Editing a minibinder against CbpM

The target is the chaperone modulatory protein CbpM from Acidocella, or possibly one domain of it. Its binding site is a long, mostly helical surface where nonpolar side chains mix with polar and charged ones.

The target sequence: MMDFESLHISGLDEAELGGWIEAAWVRARGAQGAWQFEAVDVARIRLIQTLRHDLEIGEAAMPVVLSLLDQLYELRRNAAKLNAALASLPPEAREAILDKLNK

The starting design, a 77-residue minibinder with two helices joined by an acidic loop: SSAGDRELLAAIARQFKLYEKALLIQFADVIAEIEDDSDDDDDSDEEAEAVAAAYREVLGQFRRARRTAEDAVERFA

Predicted starting complex, target first:
Amino acid sequence: MMDFESLHISGLDEAELGGWIEAAWVRARGAQGAWQFEAVDVARIRLIQTLRHDLEIGEAAMPVVLSLLDQLYELRRNAAKLNAALASLPPEAREAILDKLNK
Amino acid sequence: SSAGDRELLAAIARQFKLYEKALLIQFADVIAEIEDDSDDDDDSDEEAEAVAAAYREVLGQFRRARRTAEDAVERFA
């Protein structure tokens, strides 16, 4: 777990980070002035910082951008799971499925 | 409002389109493999239908997400 002071993210304002947490753009444990973050949450904060400050993505666009990026990652992972599951079937099981479709 | 917003949303939409296309090709390959071996195909088969339904569901999710991204490009144009 890391606190705000440990993040050392250039240009990050604790008040702005509080706004991101309130908007549910990133999760945190604890309360204002004593937030605690897991490694995955720190990575999310760095993503939001990159979007807001390096790419200058507007505040109004941020909810849809973050939602779409989350969906993109999740859907890519789901598609990979489907492809792996099909590819891992033994030839006999795959052929049995095809035989059932022929009956 | 900024050109950055539109450019990022358009890039995201392109990613959804690319993955949708790739998944569609894989789904078509699965269906074609099933149909090539069928003389009396029976779509009620629970296991084969479950595989097709899973592909259909994920493909539908990609299509809806792509449309959302494309609509967002227009919204922030």

All structures and changes in binding described here come from computation, and none has been measured. Each variant is made from the best design so far, the incumbent, and compared with it. Edits are always to the binder.

What does Q15→F do, at a first-helix glutamine that rests against target L72? Computed binding goes down sharply. The variant has no reliable bound pose, so its contacts are unknown. A ring beside a leucine looks reasonable, but it may be too bulky here.

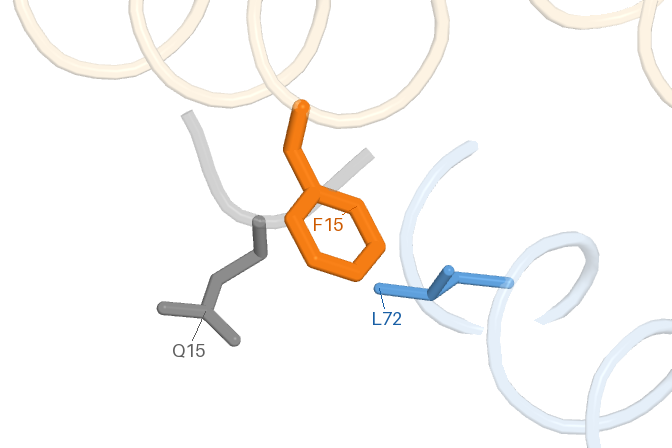
Q15→F beside target L72, with the old side chain gray, the new one orange and target residues blue. Dashes in these pictures mark polar contacts in a single prediction; a bond that most other predictions lack is treated as absent in the text.

How do I34→V, D40→H and A69→V fare together? I34 touches target L98, D40 has no lasting contact, and A69 lies against target L68. Predicted affinity falls a long way, and the binder cannot be placed with confidence. Shortening one contact or crowding another could each be responsible.

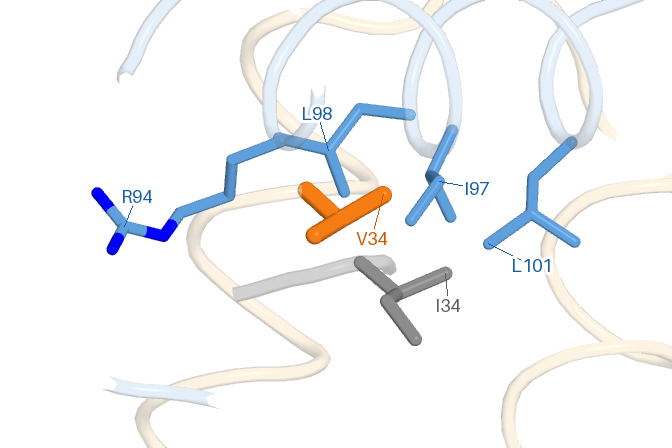
I34→V near target R94, I97, L98 and L101, with the variant laid onto the earlier pose.

What about D39→S, D40→P and V58→A? The loop aspartates make no stable target contact, while V58 meets target L82. The combination is computed to be strongly unfavorable, with no dependable pose. Alanine offers less nonpolar surface, though proline may also reshape the loop.

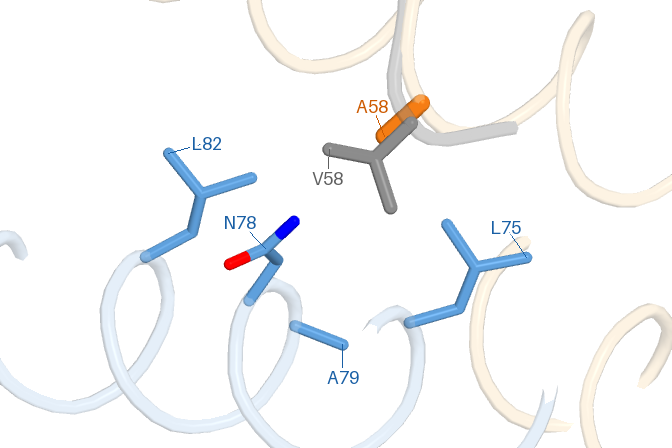
V58→A near target L75, N78, A79 and L82, with the variant laid onto the earlier pose.

What follows from D5→L, when the aspartate touches target I57 and A61 and hydrogen-bonds to the backbone of target G58? Predicted binding is greatly reduced, and the pose becomes uncertain. Leucine's side chain cannot accept a hydrogen bond, so the likely loss is a polar anchor on the target's loop.

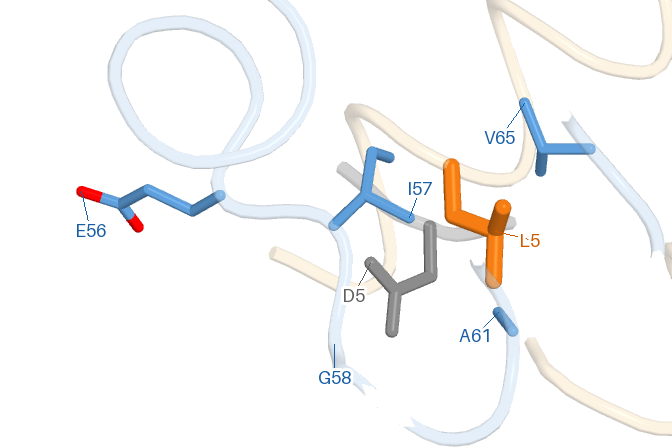
D5→L among target E56, I57, G58, A61 and V65.

Does S2→D matter, given that the serine has no persistent target contact? Computed binding goes down. The aspartate has none either, so contacts do not explain the result. Repulsion from nearby target E56 is one possibility.

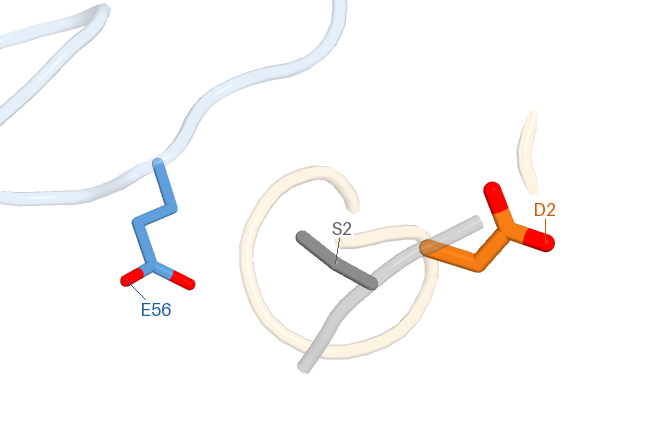
S2→D near target E56.

What happens with D5→I, F16→Y and D45→N? D5 holds the backbone of target G58, F16 sits against target L68, Q71 and L72, and D45 touches target K100. Predicted affinity falls steeply, leaving no trustworthy pose. A nonpolar residue at position 5 again accompanies a large loss, but the added hydroxyl or the charge removed near the lysine could contribute.

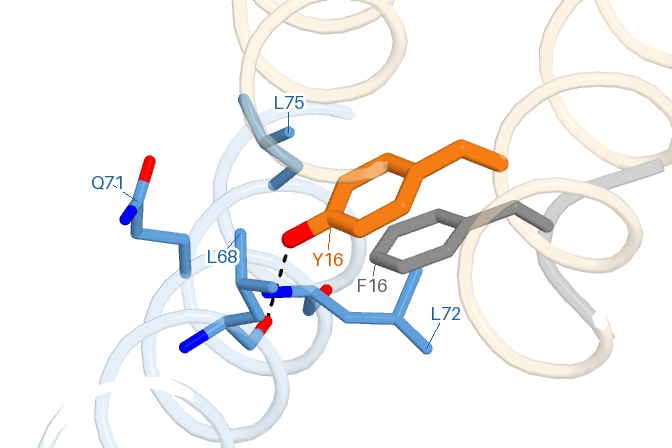
F16→Y among target L68, Q71, L72 and L75.

And F16→L with E33→K and A65→R? F16 covers that same patch, E33 has no regular partner, and A65 grazes target L68, Q71 and L75. Predicted binding is much reduced, and no convincing complex emerges. Losing the ring, reversing a charge and putting a long arginine where alanine sat are all plausible causes.

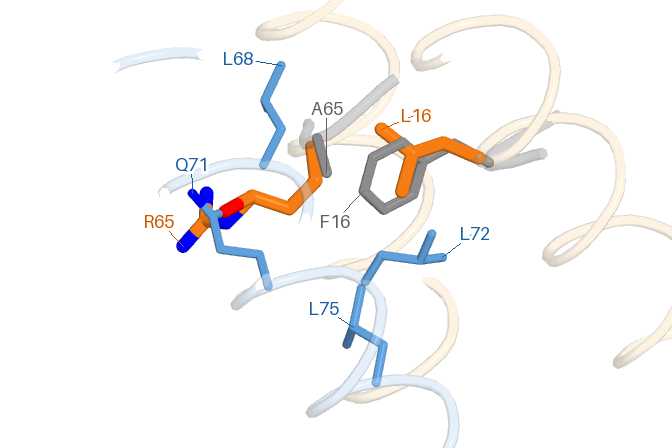
F16→L and A65→R beside target L68, Q71, L72 and L75.

What comes of E47→W, at a glutamate that only brushes target I97? The edit is computed to be unfavorable. Tryptophan reaches target L89, but the pose shifts and binder A54 loses target L82. The new contact apparently does not pay for the rearrangement.

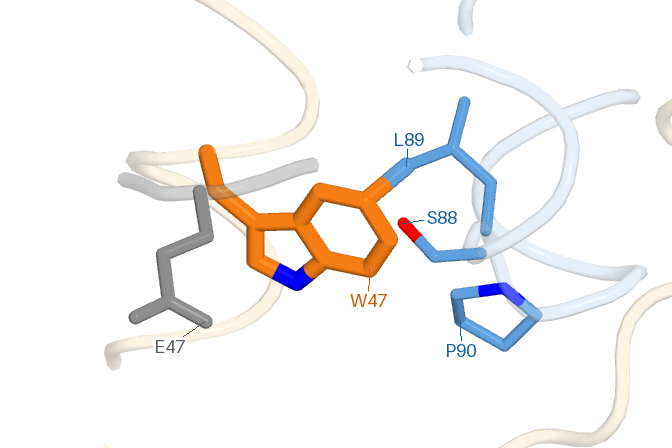
E47→W near target S88, L89 and P90, with the old binder laid onto the new pose.

How does the design respond to Y19→I, D41→Y and E47→V? Y19 lies against target L72 and R76 and hydrogen-bonds to the arginine, D41 has no settled contact, and E47 skims target I97. Computed binding goes down heavily, with no credible pose. Isoleucine cannot make the side-chain bond to R76, which may matter, though the edit is not isolated.

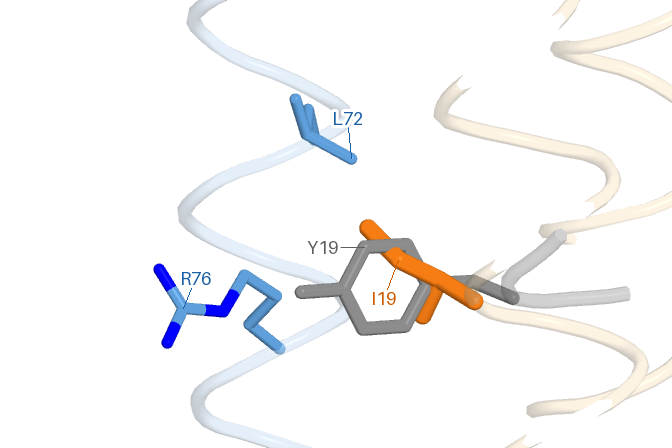
Y19→I beside target L72 and R76.

What do V30→N, E47→A and A65→S bring? All replace glancing contacts: V30 with target L86, E47 with target I97, and A65 with target L68, Q71 and L75. Predicted affinity rises, and this variant becomes the incumbent.

N30 now rests on target L86, S65 hydrogen-bonds to target Q71, and A47 makes no lasting contact. The pose shifts, bringing binder F16 onto target L75 and binder F27 onto target L86 and I97. Binder Q26 loses its hydrogen bond to target N83, and binder A54 leaves target L82. The new polar bond and better-seated rings may explain the gain, but no single edit can claim it.

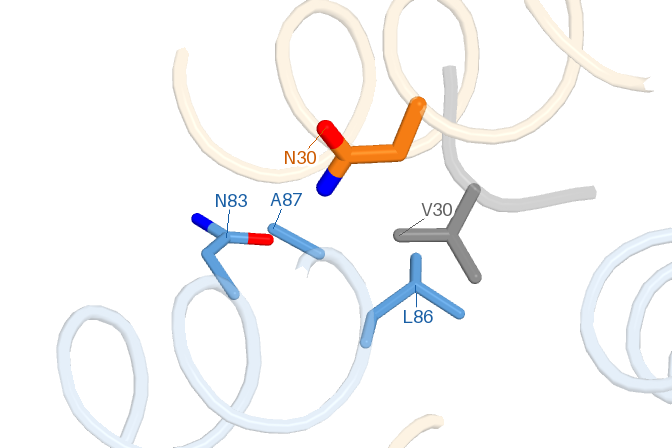
V30→N near target N83, L86 and A87, with the old binder laid onto the new pose.

Where do L9→Y, E35→K and A72→W lead? L9 contacts target V65, E35 lightly touches target P91 and E95, and A72 just reaches target V64. The set is computed to be very unfavorable, and its pose is unresolved. Two large rings so close together may overcrowd the target's valines.

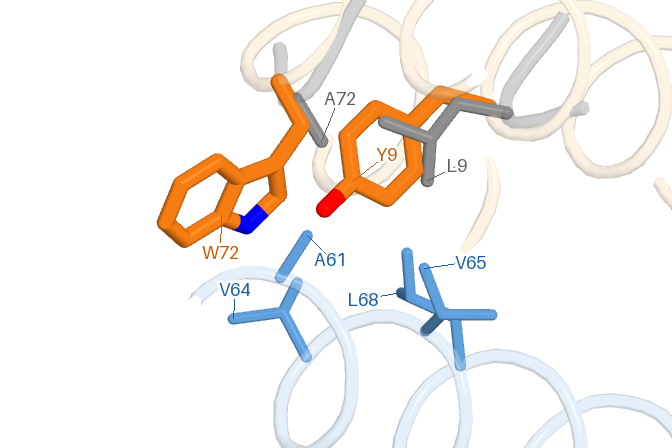
L9→Y and A72→W near target A61, V64, V65 and L68.

What is the effect of L9→P, N30→Y and Q61→M, whose old side chains meet target V65, L86 and L75 respectively? Predicted binding drops far below the incumbent's, without a reliable pose. Proline tends to break helices, making it a natural suspect, although the other edits cannot be cleared.

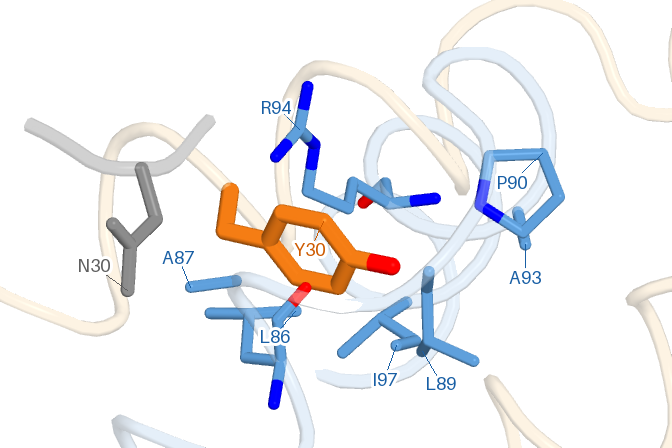
N30→Y near target L86, A87, R94 and I97, with the variant laid onto the earlier pose.

What does L23→F do where the leucine touches target A79? Predicted binding is improved, and the edit is carried forward. The ring keeps A79 and extends to target L82 and N83, while binder F27 loses target I97 and binder E49 loses target K100. As the only edit, it earns the credit, probably by filling space that leucine left open.

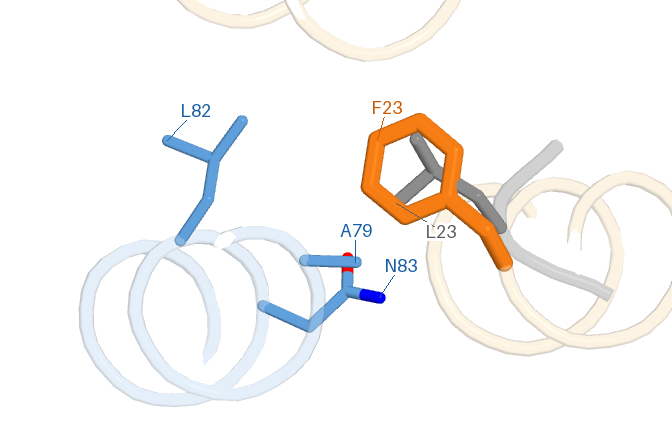
L23→F against target A79, L82 and N83.

How do F23→L and N30→V, both returns to the starting residue, compare? F23 spans target A79, L82 and N83. In this incumbent, N30 touches target L86 and A87, hydrogen-bonds to the backbone of target N83, and bonds through its own backbone to target R94. Computed binding goes down.

L23 reaches only target A79, and V30 scarcely meets target L86. Binder Y55 gains a hydrogen bond to target N83, but binder I31, R56 and V58 lose target R94, L101 and A79 respectively. This fits the value of the ring, while leaving the asparagine's own share unknown.

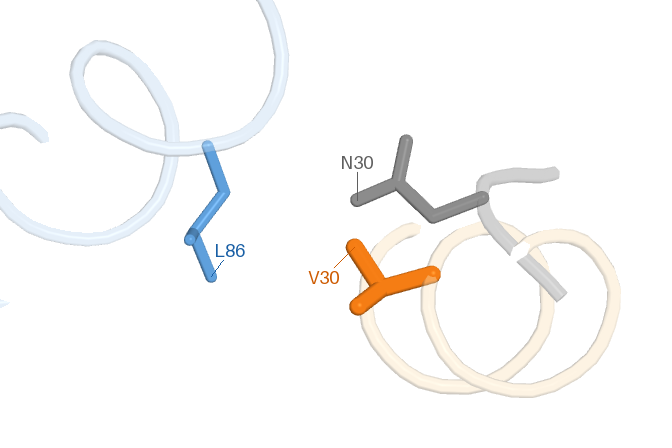
N30→V beside target L86, with the old binder laid onto the new pose.

What about the binder's two ends, with S1→Y and F76→L? S1 shares a backbone-to-backbone hydrogen bond with target E56, and F76 covers target A60 and A61. Predicted affinity falls sharply. Y1 lies on target A61 instead, L76 has no consistent contact, and binder A69 loses target L68. Leucine may be too short to reach the alanines, though losing the bond to E56 could count too.

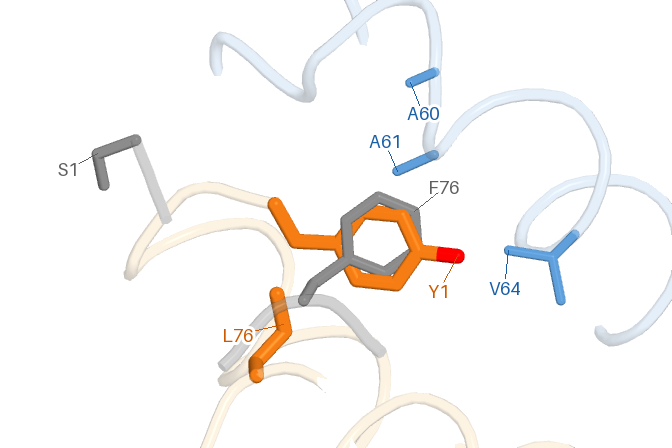
S1→Y and F76→L near target A60, A61 and V64, with the old binder laid onto the new pose.

What results from Y19→S and V51→S? Y19 rests on target L72 and R76 and hydrogen-bonds to the latter, while V51 touches target I97. The pair is computed to be favorable and gives a new incumbent. S19 keeps the bond to R76, S51 still touches I97, and binder Q15 gains its own hydrogen bond to R76. Position 19 may need a hydroxyl more than bulk, which would also fit the isoleucine variant, but neither substitution was tested alone.

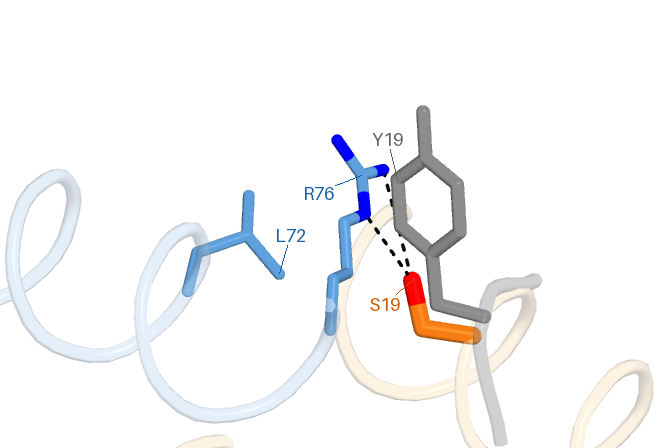
Y19→S beside target L72 and R76.

That variant is the best overall, carrying Y19→S, L23→F, V30→N, E47→A, V51→S and A65→S. Its predicted binding is greatly improved over the start, and its interface is modelled with confidence.

The final sequence: SSAGDRELLAAIARQFKLSEKAFLIQFADNIAEIEDDSDDDDDSDEAAEASAAAYREVLGQFRRSRRTAEDAVERFA

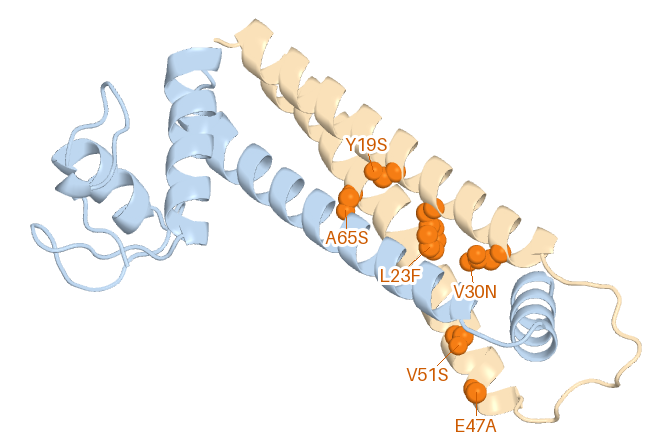
The final complex, with the target pale blue, the binder pale orange and side chains that differ from the start as orange spheres.

The predictions favor a long nonpolar interface with carefully placed rings. Binder F16 covers target L68, L72 and L75, F23 covers A79 and L82, F27 meets L86, L98 and L101, and F76 meets A60, A61 and V64. Of these, only F23 is supported by a single edit. Aliphatic binder residues L8, L9 and I12 line target I57, V65 and L69.

They also favor polar partners along that strip: binder D5 for the backbone of target G58, Q15 and S19 for target R76, N30 for the backbone of target N83, and S65 for target Q71. In the final model, binder E33 and D45 form salt bridges with target R94 and K100.

The clearest things to avoid, by prediction, are leucine at binder position 5, phenylalanine at 15, aspartate at 2 and tryptophan at 47. Combined edits add weaker warnings against shrinking the interface rings at 16 and 76, crowding target V64 and V65, and putting proline in the first helix.